How does a nanobody grip a surface that mixes positive charge, negative charge and exposed hydrocarbon? The site on this bacteriophage protein sets arginines and glutamates beside leucine and isoleucine, so a binder must cover the greasy parts without burying an unpaired charge. Every structure here, and every gain, loss or standstill, is estimated by computation and not measured.

Target: MNVVPITGRRPEEHPKATHLPLCTVLTPELARCLEAVNSATRALRQARIPIEQTSVLDRRLFIREEDSLRLHRHFRKAIRGIRQTTYGMVTVHVVSLLDVDVAWTTPVKEQDQ

Starting nanobody: QVQLVESGGGLVQAGGSLRLSCAASERTSSIIIMGWFRQAPGKEREFVAAIGRSGRATDYADSVKGRFTISRDNNKNTISLQMNSLKPEDTAVYYCAALVFERTGGEGGIDWHWGQGTQVTVSS

The predicted pose of the binder on its target:
């Protein structure tokens, strides 16, 4: 479908919800977000903790379960929160540190596995 | 408060093996990790090995990887360290350790809780 802007009024002005990149409207917030993610990434790599996936929008870095032991050992004094949530057969563990979240998953029946 | 009870230390010739064990008291606090550290005379306590709650995730110091194996007993807060191909450099007091997260008034702290240690001596 061809969309032709016909009027001087922009229809998207009335609805504030858009598919803008998360930080297009909040440039200083984007800079802080990226800086936090990049700084945490460097710190984790220095501790030999590979990063499997990064969600910049959520300030979240995903690591392997086996590397979580290094995370706790090396960053214990920087940790500001620990939480977990179970979704079906998977538990997501989240640790807050260095202005980001670091997360990994485990299977639900850990004692049985 | 977590209590850790170690066993299995001793004297062994280079190239030999020892197996250390450690039992933690029932979960009176949130144990995140159990593991082993060691301290040789005149040196700082150093990390040796760690294992997660499930027994699936393990980590080792580079100096012991391939020679030492940490394991966790099923349904228990008991861990073991199998030490093979021992060297004189492995001589140290070995401490069982548990990394515990405690919430006090909404603020959390993470620190190691220690056993009393067991001496391992590897002779030439």
């Amino acid at each position: 479908m061809n969309v032709v802007p016909i009027t001087g009024r922009r229809p998207e002005e009335h609805p504030k919800a858009t598919h803008l990149p998360l930080c297009t409207v909040l440039t200083p917030e984007l800079a802080r977000c990226l800086e936090a993610v990049n700084s945490a990434t460097r710190a984790l790599r220095q501790a030999r903790i590979p990063i499997e996936q990064t969600s910049v929008l959520d300030r979240r870095l995903f690591i392997r379960e086996e590397d979580s032991l290094r995370l706790h050992r090396h960053f214990r004094k920087a940790i500001r929160g620990i939480r977990q949530t179970t979704y079906g057969m998977v538990t997501v563990h989240v640790v807050s540190l260095l202005d980001v979240d670091v997360a990994w998953t485990t299977p639900v029946k850990e004692q049985d596995q | 408060q977590v209590q850790l009870v170690e066993s299995g230390g001793g004297l062994v010739q280079a190239g030999g093996s020892l197996r250390l064990s450690c039992a933690a008291s029932e979960r009176t606090s949130s144990i995140i990790i159990m593991g082993w550290f060691r301290q040789a005379p005149g040196k700082e306590r150093e990390f040796v090995a760690a294992i997660g709650r499930s027994g699936r995730a393990t980590d080792y110091a580079d100096s012991v990887k391939g020679r030492f194996t940490i394991s966790r007993d099923n349904n228990k807060n008991t861990i073991s360290l199998q030490m093979n191909s021992l060297k004189p450099e492995d001589t140290a007091v070995y401490y069982c350790a548990a990394l515990v997260f405690e919430r006090t008034g909404g603020e959390g702290g993470i620190d190691w809780h220690w056993g009393q240690g067991t001496q391992v001596t590897v002779s030439s």

Numbering runs sequentially along each chain, not by an antibody scheme. The target's helical stretch carries Glu65, Glu66, Leu69, Arg70, His72, Arg73 and Arg76, followed by a loop from Ile79 to Ile82. Each round edits the template, meaning the best nanobody so far.

## Round 1

Would I32T, A57K and D59S hurt binding? Yes, badly, by prediction, and no reliable pose emerges. In the template, CDR1's Ile32 touches target His72, CDR2's Ala57 meets target Glu65, Glu66 and Leu69, and CDR2's Asp59 forms salt bridges with target Arg70 and Arg73. Serine cannot replace that charge, though any of the three edits could be responsible.

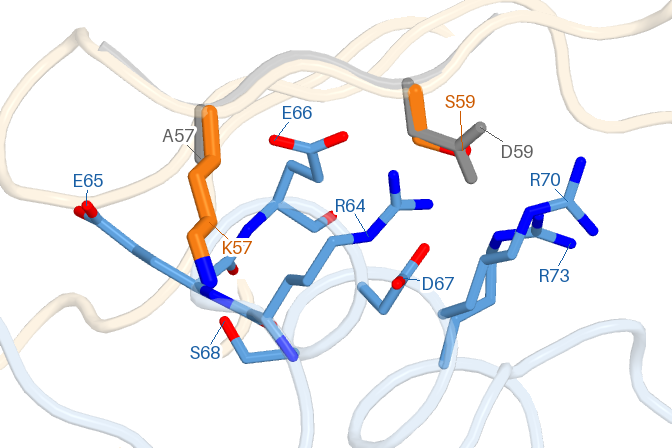
A57K and D59S laid onto the template's pose near target Glu65, Arg70 and Arg73, with old side chains gray, new ones orange and the target blue. Here and below, any dashes link polar atoms that lie close in one sampled model; the text goes by what most predictions agree on, which may be fewer bonds.

## Round 2

True or false: I33M with I110V weakens binding. False, it is predicted to strengthen it. In CDR1, Met33 keeps isoleucine's contacts with target Leu69 and His72 and adds Arg73, plausibly through its longer, flexible chain. In CDR3, Val110 holds target Arg76 and Ile79 but gives up Ile82. Both edits enter the template.

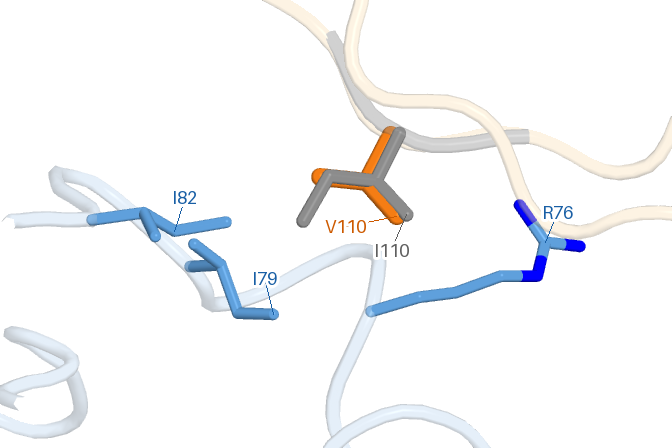
I110V beside target Arg76, Ile79 and Ile82.

## Round 3

How is binding affected by R53G and W112V? Very negatively, in the model, which finds no trustworthy pose. CDR3's Trp112 lies against target Arg73 and Arg76, and valine offers much less surface. CDR2's Arg53 has no steady target contact, but glycine might loosen its loop.

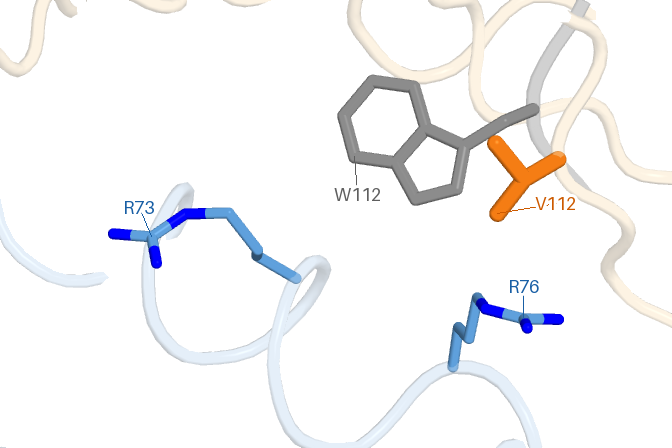
W112V with target Arg73 and Arg76.

## Round 4

Would L99Y and F101Y, both in CDR3, hurt? No, the model expects no real effect. Leu99 only rests on target His72, whereas Tyr99 also hydrogen-bonds to it and reaches Arg76. Tyr101 keeps phenylalanine's contact with target Ile82. Perhaps offsetting the gains, the binder's Met33 loses target Arg73 and its Trp112 loses both arginines. The template stands.

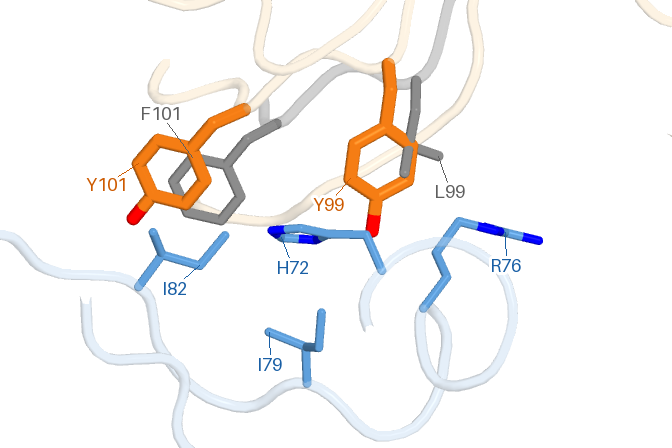
L99Y and F101Y among target His72, Arg76, Ile79 and Ile82.

## Round 5

True or false: F101Y with W112V weakens binding. False; predicted binding barely shifts, and neither edit is kept. Tyr101 adds a hydrogen bond to target His72, while Val112 retains only Arg76. The binder's Met33 loses target Arg73, and its Asp111 loses a salt bridge to Arg76. Since valine is tolerated here, suspicion for round 3 moves toward R53G.

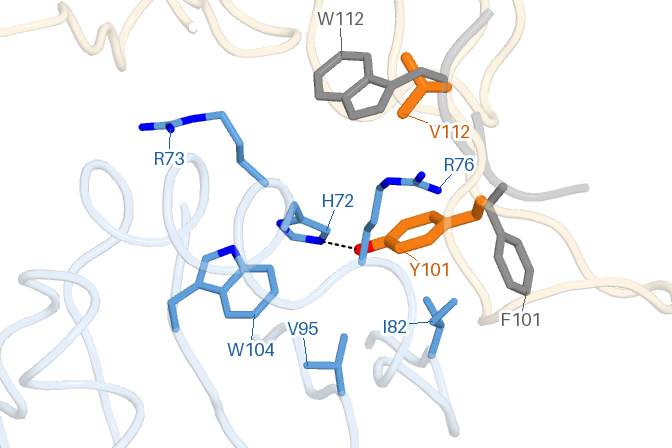
F101Y and W112V near target His72, Arg73, Arg76 and Ile82.

## Round 6

How is binding affected by V110P and D111E? It isn't, really, as modelled, so the template stays. Pro110 trades valine's packing on target Arg76 and Ile79 for a backbone hydrogen bond to Arg76. Glu111 preserves aspartate's salt bridge to that arginine, suggesting that either acid can serve.

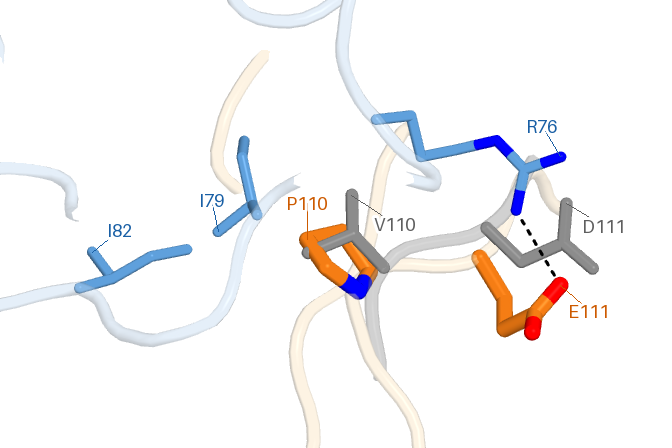
V110P and D111E beside target Arg76, Ile79 and Ile82.

## Round 7

Would F101Y, G109R and W112V hurt? Yes, a loss is predicted. Only G109R separates this design from round 5, which implicates it. Gly109 has no steady contact and Arg109 merely grazes target Ile79, while Tyr101 touches target Gly81 and Ile82 without its His72 bond. Arginine may restrict CDR3's shape or sit poorly near an arginine-rich surface.

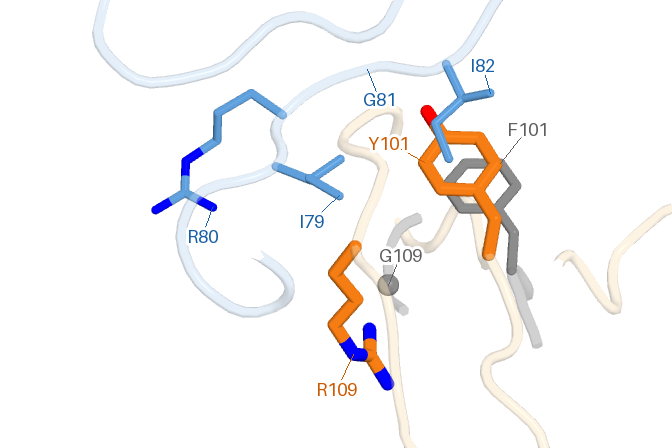
F101Y and G109R by the target loop from Ile79 to Ile82.

## Round 8

True or false: I51V with D59G weakens binding. True, the predicted drop is large, with no dependable pose. CDR2's Ile51 only brushes target Leu69, so trimming it looks mild. Glycine at 59 removes the acid that pairs with target Arg70 and Arg73, the likelier cause.

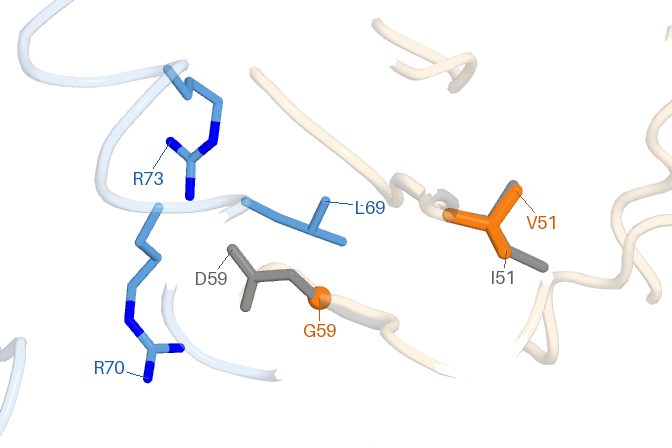
D59G and I51V laid onto the template's pose near target Leu69, Arg70 and Arg73.

## Round 9

How is binding affected by G52D and D111N? The prediction is strongly negative, and the pose becomes uncertain. CDR2's Gly52 skims target Leu69, so aspartate could crowd a charge against hydrocarbon. Neutral Asn111 cannot keep the salt bridge to target Arg76. Either might explain the fall.

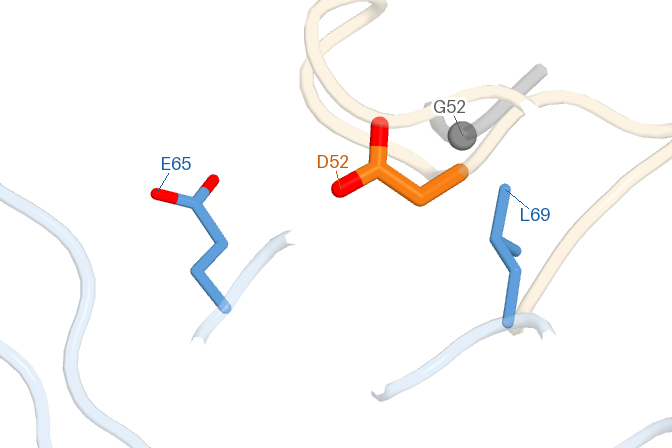
G52D near target Glu65 and Leu69.

## Round 10

Would G52F and R56S hurt? Yes, predicted binding falls steeply, leaving no convincing pose. CDR2's Arg56 pairs with target Glu65 and Glu110 and leans on target Pro107, a reach and charge that serine lacks. Phenylalanine suits leucine chemically, but the binder's position 52 may have no room for it.

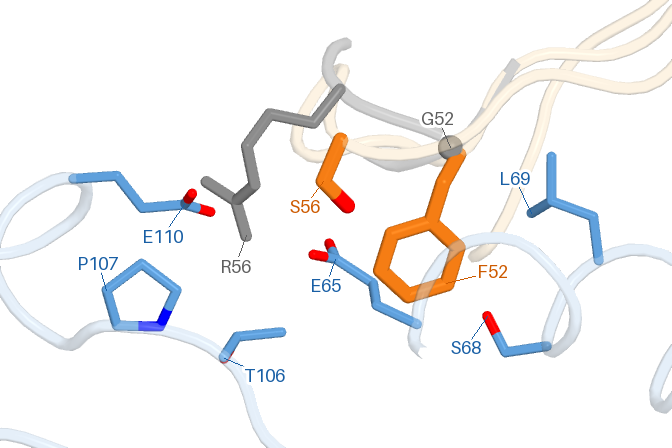
R56S and G52F laid onto the template's pose near target Glu65, Leu69, Pro107 and Glu110.

## Round 11

True or false: I32Y with V110P weakens binding. True, and by a wide predicted margin, with no settled pose. Proline at 110 is tolerated in round 6, albeit beside Glu111, so the likelier trouble is a bulky tyrosine where Ile32 fits against target His72.

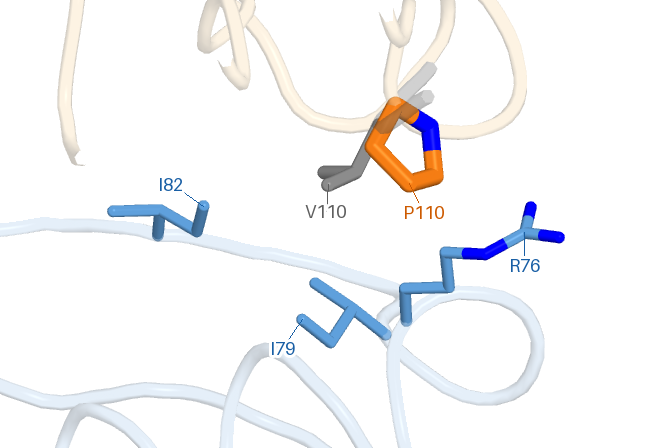
V110P laid onto the template's pose beside target Arg76, Ile79 and Ile82.

## Round 12

How is binding affected by I51L and L99Q? Negatively, the model says. Leu51, like isoleucine, hardly reaches target Leu69. Gln99 stays on target His72 and adds a hydrogen bond to its backbone, while the binder's Met33 loses target Arg73. These contacts do not clearly explain the decline, but an extra hydrogen bond evidently guarantees nothing.

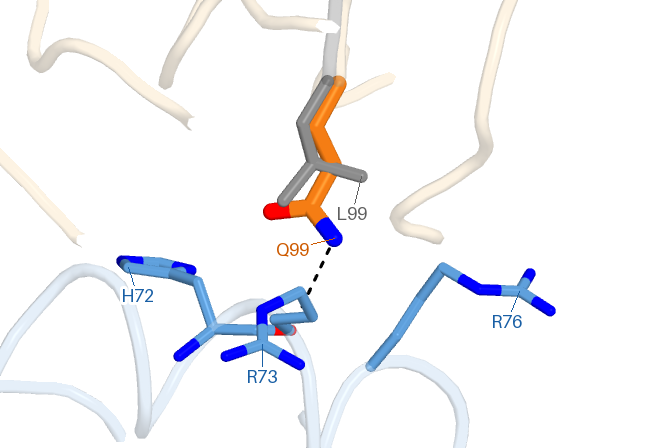
L99Q with target His72, Arg73 and Arg76.

## Round 13

Would R56Y and D59S hurt? Yes, severely, by prediction, and no pose is credible. Both edits neutralize CDR2 charges: Arg56 pairs with the target's glutamates, and Asp59 with its arginines. Hydroxyl groups are probably poor substitutes for either.

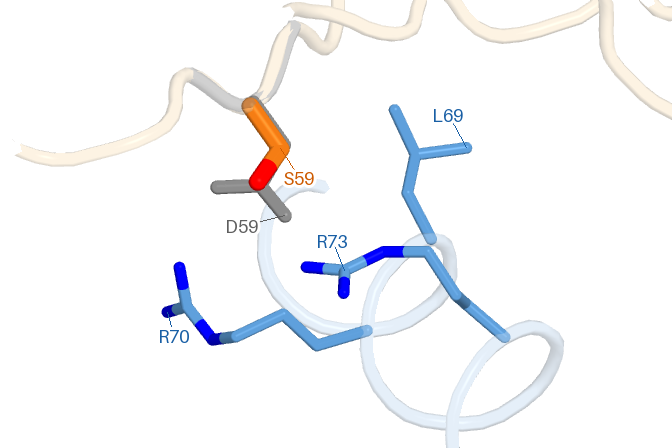
D59S laid onto the template's pose near target Leu69, Arg70 and Arg73.

## Round 14

True or false: A57R with V110P weakens binding. True, it is expected to become far weaker, without a reliable pose. Ala57 sits on target Leu69. Nearby target glutamates might seem to invite arginine, but a long charged chain may not fit, as with lysine in round 1. Pro110 could contribute too.

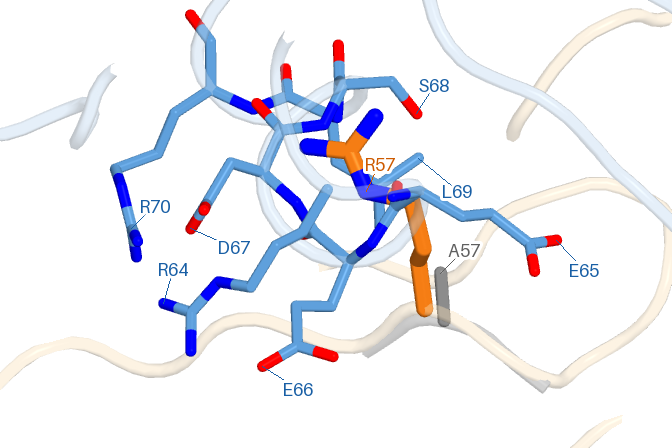
A57R laid onto the template's pose near target Glu65, Glu66, Leu69 and Arg70.

## Round 15

How is binding affected by A57V and F101Y? Positively, according to the prediction. Where Ala57 touches only target Leu69, Val57 also packs against Glu65 and Glu66, suggesting that a compact hydrophobic group fills the space. Tyr101 simply keeps its predecessor's contact with target Ile82. Valine looks the likelier contributor, though it is not tested alone. Both join the template.

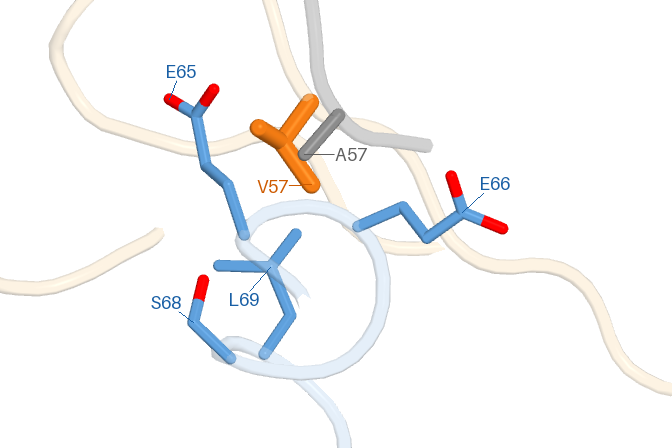
A57V among target Glu65, Glu66, Ser68 and Leu69.

## Round 16

Would V57I and D59A hurt? Yes, the predicted loss is large and the pose unreliable. Isoleucine might overfill Val57's niche, but alanine removes the salt bridges to target Arg70 and Arg73. Every design lacking Asp59 has fared this poorly, always with other edits alongside.

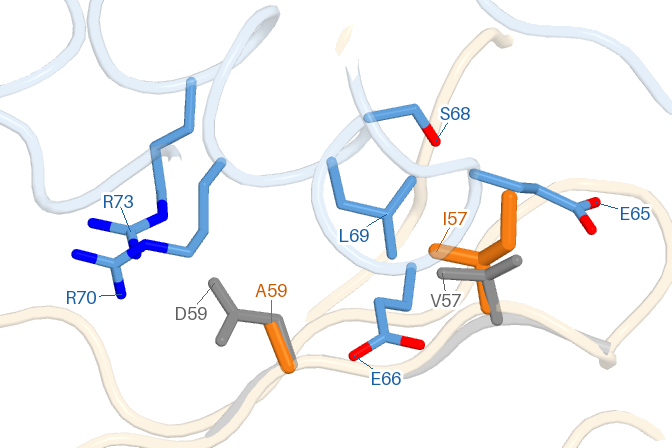
V57I and D59A laid onto the template's pose near target Glu65, Leu69, Arg70 and Arg73.

## Round 17

True or false: T104V with G109R weakens binding. True, as computed. Neither CDR3 position holds a steady target contact before or after, yet the binder's Val110 slips off target Ile79. An indirect effect on loop shape would fit both this result and round 7.

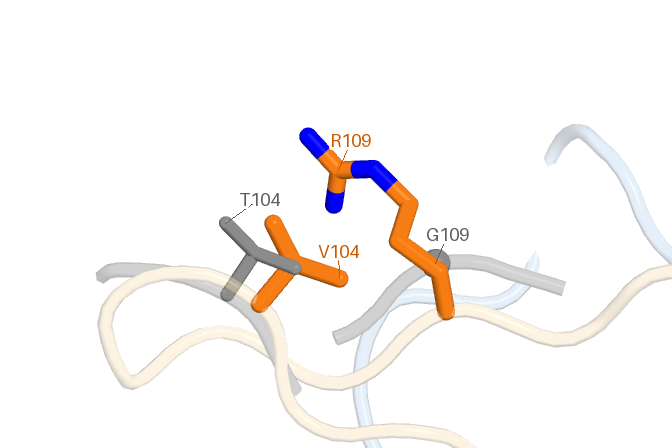
G109R and T104V, with no target residue close enough to draw.

## Round 18

How is binding affected by L99Y, G108S and W112V? Positively, in the model, and all three are kept. Tyr99 extends leucine's packing on target His72 and Arg76 to Arg73, which the smaller Val112 gives up. Gly108 only grazes target Ile79, whereas Ser108 hydrogen-bonds to the backbone of target Ile82. Elsewhere, the binder's Phe37 gains target Arg73 and its Tyr101 bonds to target His72. Valine may make room for tyrosine, since Trp112 loses its contacts alongside Tyr99 in round 4, but no edit is isolated.

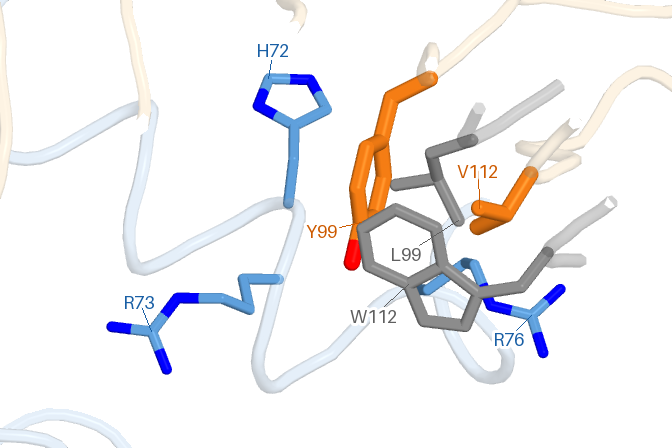
L99Y and W112V against target His72, Arg73 and Arg76.

## What the target wants

The best design carries I33M, A57V, L99Y, F101Y, G108S, I110V and W112V. It is predicted to bind far better than the start, with a confidently modelled interface.

Final nanobody: QVQLVESGGGLVQAGGSLRLSCAASERTSSIIMMGWFRQAPGKEREFVAAIGRSGRVTDYADSVKGRFTISRDNNKNTISLQMNSLKPEDTAVYYCAAYVYERTGGESGVDVHWGQGTQVTVSS

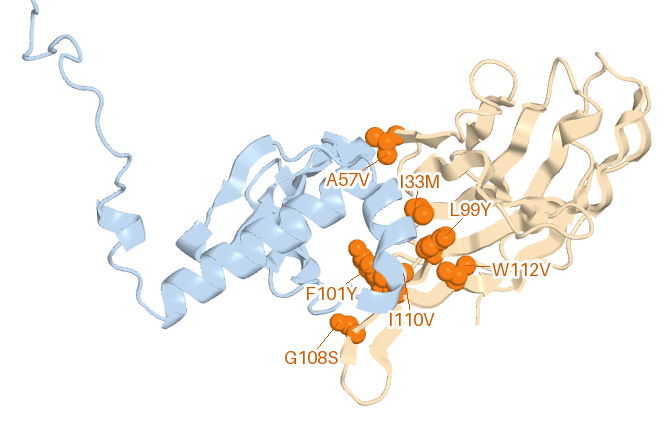
The final complex, with the target pale blue, the binder pale orange and the changed side chains as orange spheres.

The predictions favor matched charges around a closely packed center. Keep the binder's Asp59 against target Arg70 and Arg73, its Arg56 against target Glu65, and an acid at 111 for target Arg76. Framework Asp62 adds a salt bridge to target Arg48.

Between these charges, the favored binder covers target Leu69 and His72 with Ile32, Met33 and compact Val57. Its Tyr99, paired with small Val112, spans target His72, Arg73 and Arg76. Its Tyr101, Ser108 and Val110 hold the target's loop through packing and a backbone hydrogen bond.

The predictions argue against neutralizing binder positions 56 or 59, placing long positive side chains at 57 or 109, or replacing Ile32, Gly52 or Arg53. Most of these warnings are inferred from combined edits; the one against arginine at 109 has the most direct support.